Substitutions in a nanobody against a Bro-N domain-containing protein

Our target is a Bro-N domain-containing protein from Bacteroidales: MFQTFLINGKNKRYAMIKIGNFEIEYDRNAPERVAVKIETDKNGEVWLSKCDIARAYDVFVQSVNAGLKSLAKTGDFDEYTDVRVEHFIYNGKNCSTDLYGLKTIVALGFRMKGLKCEAFRKWAARRLAESFEAKKNTVILCMTGEKRKGLN

Our starting nanobody, numbered sequentially along the chain, is: QVQLQESGGGLVQAGGSLRLSCAASGTIVSNYYNGWYRQAPGKEREFVATIYGRGRTYYADSVKGRFTISRDNAKNTVYLQMNSLKPEDTAVYYCAVIKRDVYTDSPPIYYWGQGTQVTVSS

Predicted starting complex, target first:
Amino acid sequence: MFQTFLINGKNKRYAMIKIGNFEIEYDRNAPERVAVKIETDKNGEVWLSKCDIARAYDVFVQSVNAGLKSLAKTGDFDEYTDVRVEHFIYNGKNCSTDLYGLKTIVALGFRMKGLKCEAFRKWAARRLAESFEAKKNTVILCMTGEKRKGLN
Amino acid sequence: QVQLQESGGGLVQAGGSLRLSCAASGTIVSNYYNGWYRQAPGKEREFVATIYGRGRTYYADSVKGRFTISRDNAKNTVYLQMNSLKPEDTAVYYCAVIKRDVYTDSPPIYYWGQGTQVTVSS
């Protein structure tokens, strides 16, 4: 199980630890058909490296770096609570990769530029709106007069 | 100049406990990532635990629930409490101070102690 990730500004192939996955299926000829696949582990978690996040959004890692800095400035990312660090040895040298949780992965989609980022934001807005409409449908029972005095 | 000195290793029976200490000078441990690593004979050095920021911790799966990393900022010291020790925990344990920058591609810089031996007899 191997992935490419950055070490000293260069891509390297190593056995990488990631937890879950995050993918955006996007076709610029049919952008309304964008699909976001979020695969969690048994604990409901997703932890991805910067390289995996950059690949998912089809951006450069430098864009991920800038997005993290932007989130930190607004209090939406704290490197001391929102990062998981994985350590390993390569050619006798200690290496590490930072993993970022689902909250940060999603937030980055709102800070970075690019076609997949735009598609993700539209997808996310639709899913949030649909979730609110589903809650509205669930409350229909109260609106059909079944319990008018118990509404609330 | 960063200097790290581990202590607290020794021989212990399986099921026993040890507490490792890592006293640091030439740096302030709370400003960086702090970690414990171990190396068994004939094996590569492996990650055990890390603490950073406001006390966020991570553990290798093999030690989760048995080991606890902690930090005393006033003493500039990092600890590893090891409970329910097993023979497979036998290794030289190394303290590390790790300078990293999550906002750039700069590689982390590791400062290592000299290690302390932990031997767990069955």

Every structure and outcome here is a computational prediction, with nothing measured experimentally.

The first trial gives the binder glutamine in place of Tyr52 and isoleucine in place of Tyr103, and is predicted to reduce affinity relative to the starting design, our baseline. Tyr103, in CDR3, lies against the target's Leu68, Lys69, Ala72, Phe77 and Glu79, and hydrogen bonds to that glutamate. Isoleucine reaches only the first two. In CDR2, position 52 trades target Tyr80 for Val85, and the pose shifts. Either lost ring could be responsible.

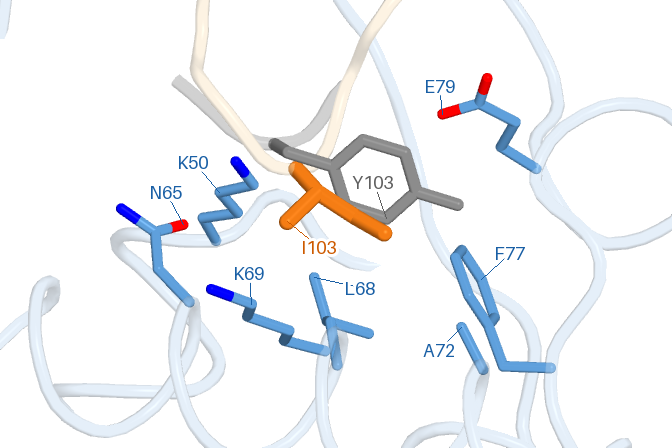
Isoleucine in place of Tyr103, with the old side chain gray, the new one orange, and target residues including Leu68, Lys69 and Phe77 blue. Only one of the repeated predictions is pictured each time, with dashes for its possible hydrogen bonds; only those that persist from model to model count as bonds in the text.

Introduced together, isoleucine in place of Thr104 and aspartate in place of Tyr110 are a large setback for predicted binding. In the baseline, Thr104 hydrogen bonds through its backbone to target Lys50, while Tyr110, also in CDR3, has no steady partner. The variant cannot be placed reliably on the target, so its contacts offer no explanation.

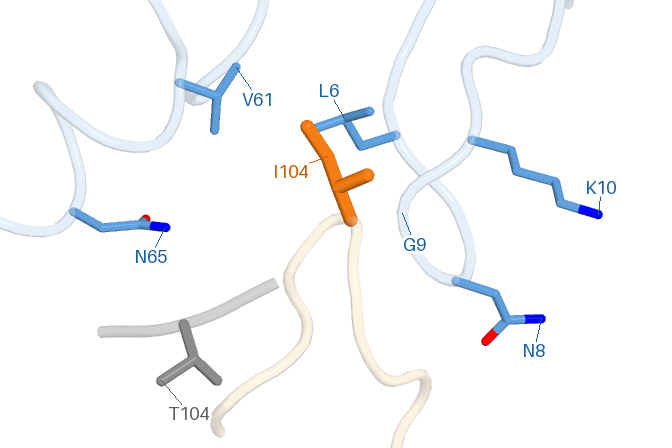
Isoleucine in place of Thr104, laid onto the baseline pose near target Val61 and Asn65.

Next is the binder carrying arginine in place of Tyr52 and isoleucine in place of Thr104, which is predicted to underperform the baseline. Again the pose is uncertain. The shared isoleucine makes me suspect that the loop prefers a small polar residue there, though removing Tyr52 from target Tyr80 may also matter.

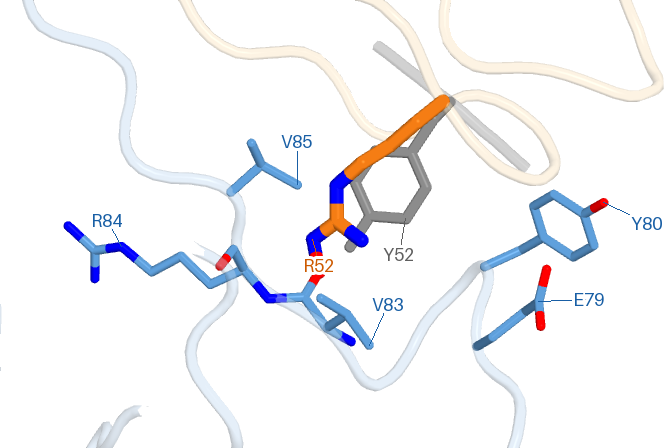
Arginine in place of Tyr52, with target Tyr80, Val83 and Val85.

Computationally, the nanobody with methionine in place of Tyr58 and arginine in place of Tyr103 binds less well than the baseline. Position 58, in CDR2, moves from target Arg84 to Glu86 and His87. Arginine at 103 loses target Ala72 and Glu79, despite a charge that might have attracted the glutamate. That patch seems better suited to a flat ring.

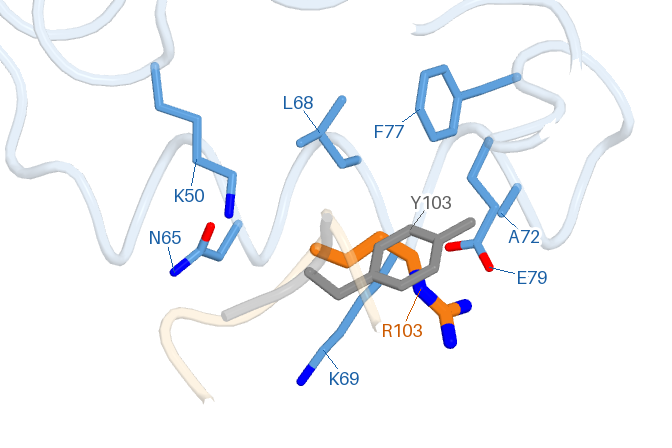
Arginine in place of Tyr103, with target Leu68, Ala72, Phe77 and Glu79.

The predicted outcome of methionine in place of Ser30 and phenylalanine in place of Val102 is an improvement. Position 30, in CDR1, has no steady contact either way. Valine at 102 touches target Phe77 and Glu79. Phenylalanine gives up the former but adds target Val83, Asp98 and Tyr100, keeping its backbone bond to Lys50. This broader coverage is the likelier cause, and both substitutions enter the baseline.

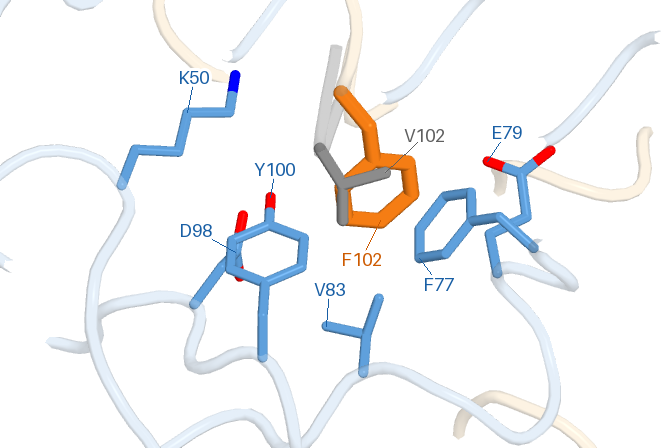
Phenylalanine in place of Val102, with target Glu79, Val83, Asp98 and Tyr100.

The mutant with isoleucine in place of Arg54 and asparagine in place of Arg100 is predicted to have lower affinity. Each arginine forms a salt bridge, Arg54 in CDR2 with target Asp78 and Arg100 in CDR3 with target Asp98. Isoleucine retains only packing against target Tyr80, and asparagine only a hydrogen bond to Asp98. Losing the charge pairs plausibly hurts.

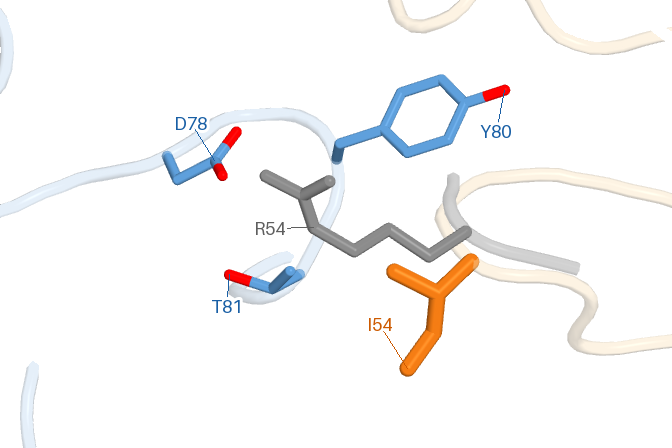
Isoleucine in place of Arg54, with target Asp78, Tyr80 and Thr81.

Introduced into CDR1, leucine in place of Tyr32 and glutamate in place of Tyr33 are a large improvement for predicted binding. Leucine settles against target Tyr80, where tyrosine had no steady contact. Glutamate only grazes target Val85, which Tyr33 rested on. Nearby, binder Tyr52 switches its hydrogen bond from the backbone of target Val85 to that of Glu79 and gains packing on Val83. The benefit may come from this wider rearrangement, and we carry both substitutions forward.

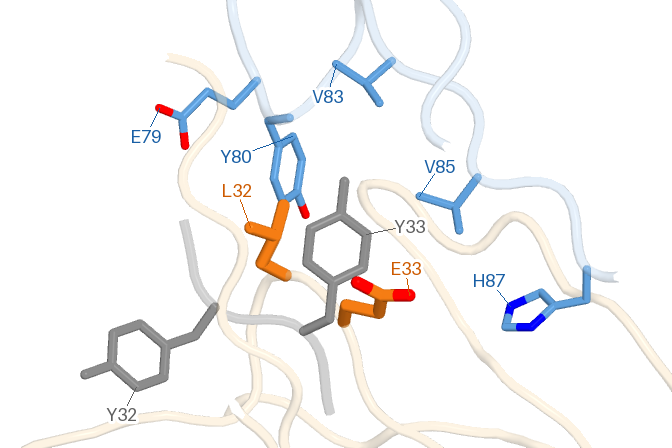
Leucine in place of Tyr32 and glutamate in place of Tyr33, with target Tyr80, Val85 and His87.

Now take phenylalanine in place of Tyr52 and lysine in place of Arg56, a CDR2 pair expected to underperform the baseline. Phenylalanine still covers target Val83 and Val85 but has no hydroxyl for the Glu79 backbone. Arg56 lies against target Arg84 despite their like charges, whereas lysine finds no lasting partner. Either loss could contribute.

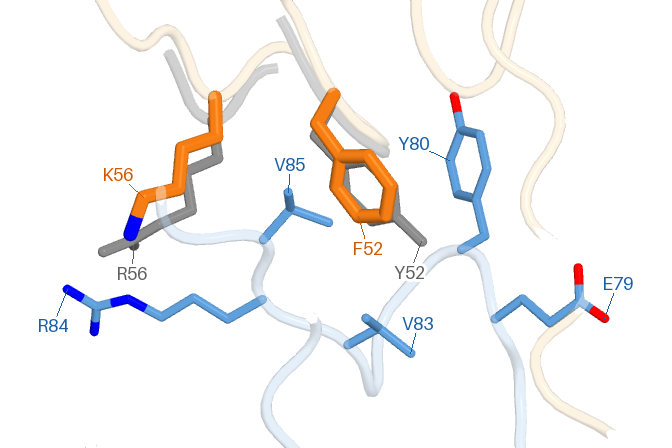
Phenylalanine in place of Tyr52 and lysine in place of Arg56, with target Val83, Arg84 and Val85.

As modelled, the design with glutamate in place of Tyr52 and phenylalanine in place of Asp105 binds less favorably than the baseline. Glutamate bonds to the backbone of target Val85 but gives up the ring's packing on both valines, probably a poor exchange on a nonpolar surface. In CDR3, position 105 swaps a hydrogen bond to target Asn65 for contact with Val61 and Gln62.

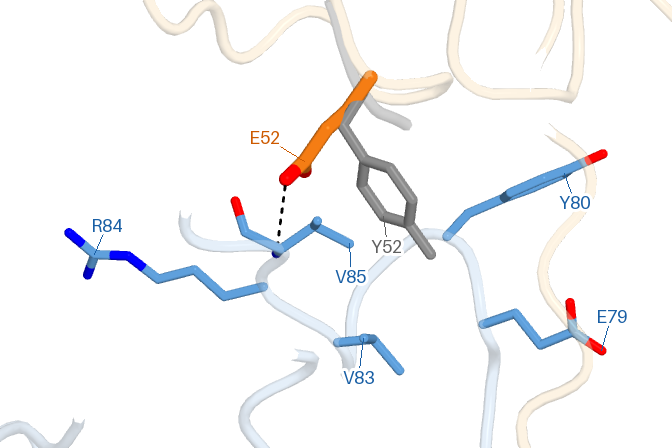
Glutamate in place of Tyr52, with target Glu79, Val83 and Val85.

The computed outcome of isoleucine in place of Tyr52 and threonine in place of Tyr58 is a loss. Both smaller side chains merely brush target Val85. Tyr52's packing and hydrogen bond disappear, as does Tyr58's hold on target His87. Hydrophobic character alone may be insufficient at 52.

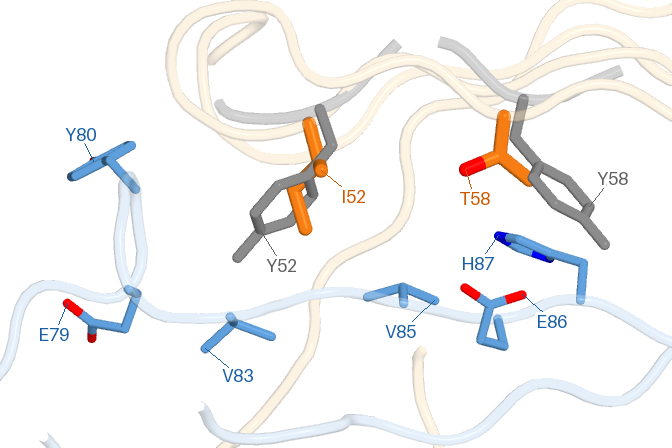
Isoleucine in place of Tyr52 and threonine in place of Tyr58, with target Val83, Val85 and His87.

With lysine in place of Tyr58 and isoleucine in place of Phe102, the prediction is sharply reduced affinity. Lysine leaves target His87 for a salt bridge with Glu86, but also sits near the positive Arg84. Isoleucine falls back to the contacts valine made, losing target Val83, Asp98 and Tyr100. That fits a preference for a ring at 102.

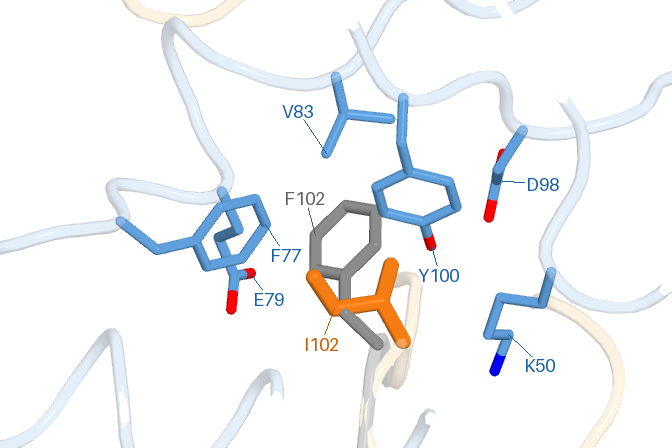
Isoleucine in place of Phe102, with target Phe77, Val83, Asp98 and Tyr100.

Brought into the baseline, tyrosine in place of Leu32 and isoleucine in place of Tyr110 are a predicted setback. Restoring tyrosine at 32 removes that position's contact with target Tyr80, and position 110 loses a glancing touch on target Ser96. This suggests that leucine contributes, without isolating it.

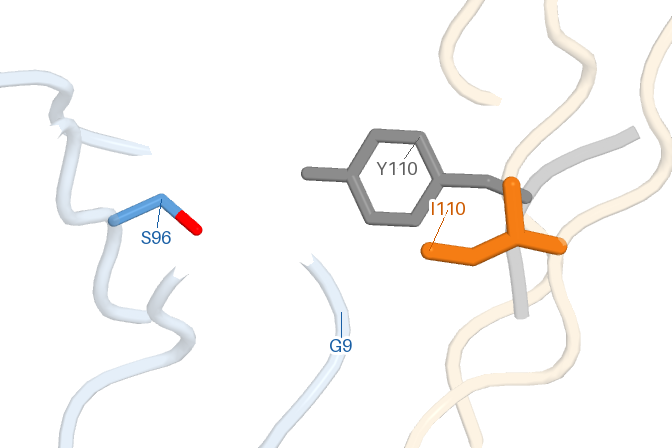
Isoleucine in place of Tyr110, with target Gly9 and Ser96.

Here is the binder carrying leucine in place of Tyr52 and aspartate in place of Arg56, which falls far below the baseline in predicted binding. Leucine keeps target Val85 but loses Val83 and the Glu79 bond, while aspartate lets go of target Arg84. Binder Gly53 and Arg54 also lose contacts with target Tyr80, so much of CDR2 appears to loosen.

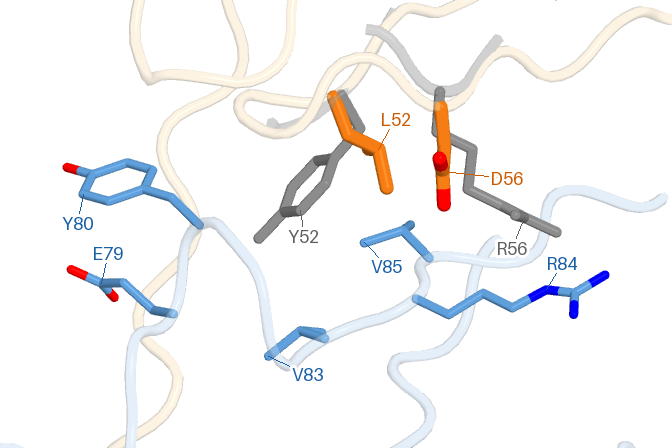
Leucine in place of Tyr52 and aspartate in place of Arg56, with target Tyr80, Arg84 and Val85.

Computationally, the design with phenylalanine in place of Tyr52 and glutamine in place of Arg56 binds comparably to the baseline, which stays unchanged. The ring retains both target valines, and glutamine rests against target Arg84 while bonding to the Val85 backbone. Only position 56 differs from the earlier phenylalanine and lysine trial, so glutamine is preferred to lysine here, perhaps because it makes contact without charge repulsion.

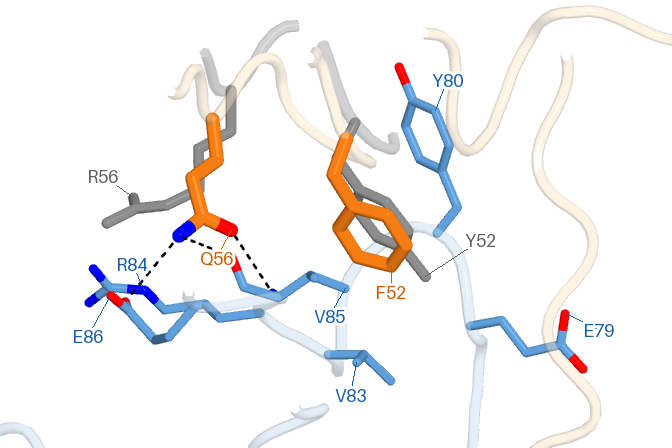
Phenylalanine in place of Tyr52 and glutamine in place of Arg56, with target Val83, Arg84 and Val85.

The predicted result of glutamate in place of Phe102 and arginine in place of Tyr110 is a large loss. No dependable pose emerges, so we can only reason from the baseline. There, Tyr110 hardly reaches the target, whereas Phe102 lies against target Glu79 and Asp98, which would probably repel another acid.

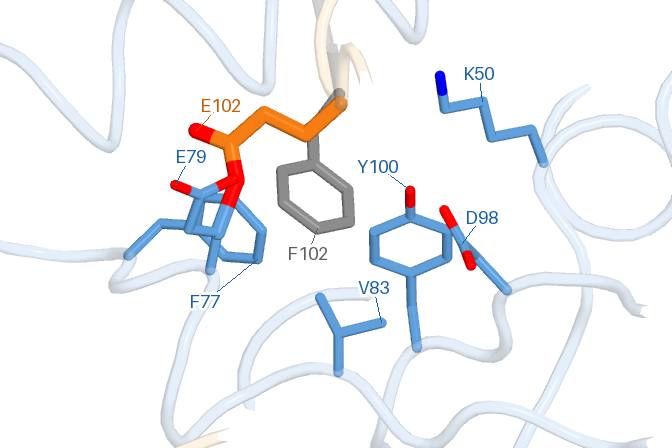
Glutamate in place of Phe102, with target Lys50, Glu79 and Asp98.

The mutant with glutamine in place of Tyr103 and leucine in place of Asp105 is predicted to have much lower affinity. Glutamine keeps target Leu68 and Lys69 but loses Ala72, Phe77 and Glu79. Leucine gives up the hydrogen bond to target Asn65, only skimming that residue and Val61. CDR3 thus seems weakened in two places.

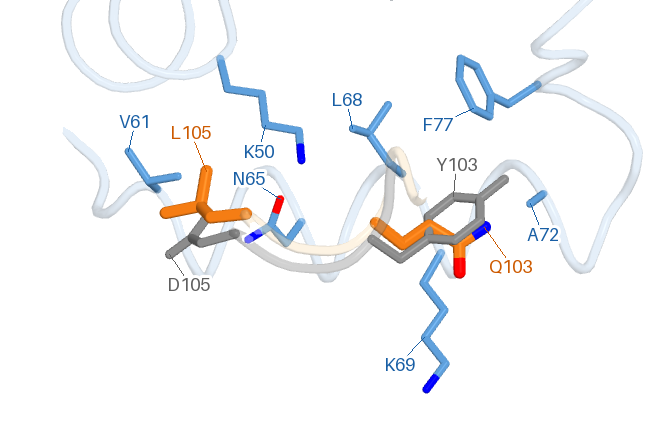
Glutamine in place of Tyr103 and leucine in place of Asp105, with target Val61, Asn65, Leu68 and Lys69.

Introduced together, valine in place of Arg54 and arginine in place of Tyr103 set modelled binding back. Valine holds target Tyr80 but not Thr81, and arginine reaches only target Lys69. Once more, replacing Tyr103 shrinks its footprint, which likely contributes to the decline.

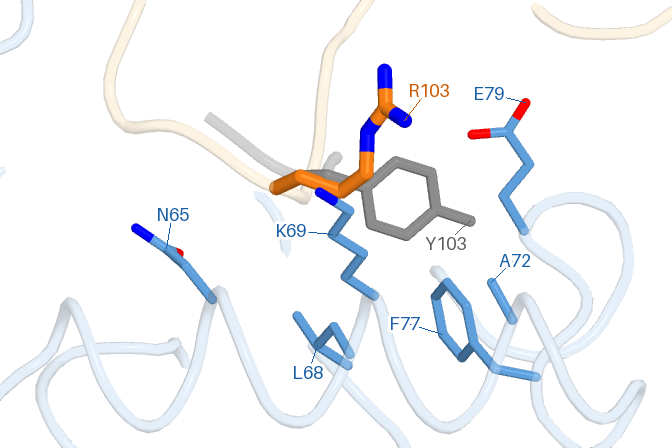
Arginine in place of Tyr103, with target Lys69, Phe77 and Glu79.

Now consider the binder carrying glycine in place of Tyr58 and methionine in place of Asp105, which is predicted to outperform the baseline. Glycine gives up tyrosine's contacts with target His87, and methionine trades the bond to target Asn65 for nonpolar packing on Val61. Binder Glu33 gains a hydrogen bond to target His87, and binder Asn31 takes over from Leu32 against target Tyr80, while Tyr52 loses its bond to target Glu79. The flexible methionine or the resettled loops may explain the gain, but the contacts cannot decide. Both substitutions stay.

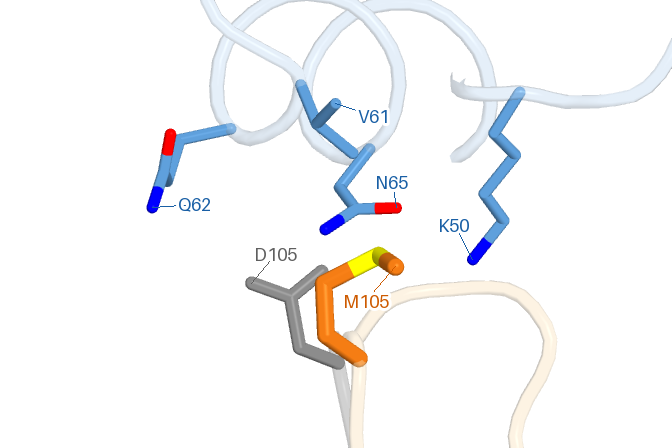
Methionine in place of Asp105, with target Val61, Gln62 and Asn65.

That gives our best design, carrying Met30, Leu32, Glu33, Gly58, Phe102 and Met105. Its interface is confidently modelled, and it is predicted to bind far better than the start.

Its sequence is: QVQLQESGGGLVQAGGSLRLSCAASGTIVMNLENGWYRQAPGKEREFVATIYGRGRTGYADSVKGRFTISRDNAKNTVYLQMNSLKPEDTAVYYCAVIKRDFYTMSPPIYYWGQGTQVTVSS

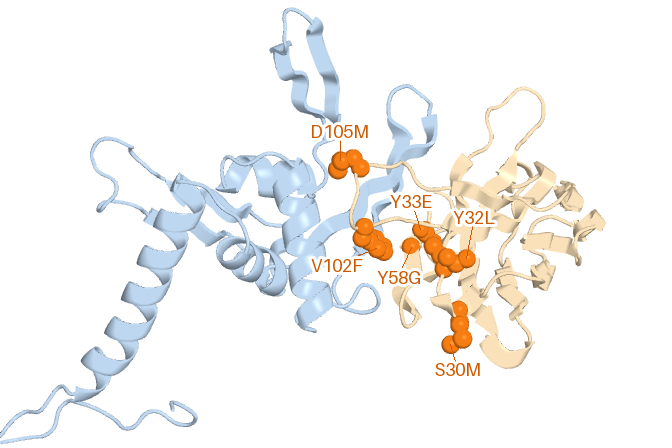
The final complex, with the target pale blue, the binder pale orange, and side chains that differ from the start as orange spheres.

So what does this target want? The predictions favor three aromatic anchors on the binder: Phe102 against target Glu79, Val83 and Asp98, Tyr103 across the patch around target Leu68 and Phe77, and a ring at 52 beside target Val85. They favor keeping Arg54 near target Asp78 and Tyr80, Arg100 near target Ser96, and Thr104, whose backbone joins that of Phe102 in holding target Lys50. Position 56 accepts arginine, or glutamine when paired with Phe52.

They also favor Leu32 with Glu33, and Gly58 with Met105, leaving CDR1 hydrogen bonded to target Tyr80 and His87 and a flexible nonpolar chain on target Val61. They disfavor designs with nonaromatic residues at binder positions 52, 102 or 103, isoleucine at 104, or lysine or aspartate at 56. Because every trial changes two residues, these individual preferences remain largely inferences.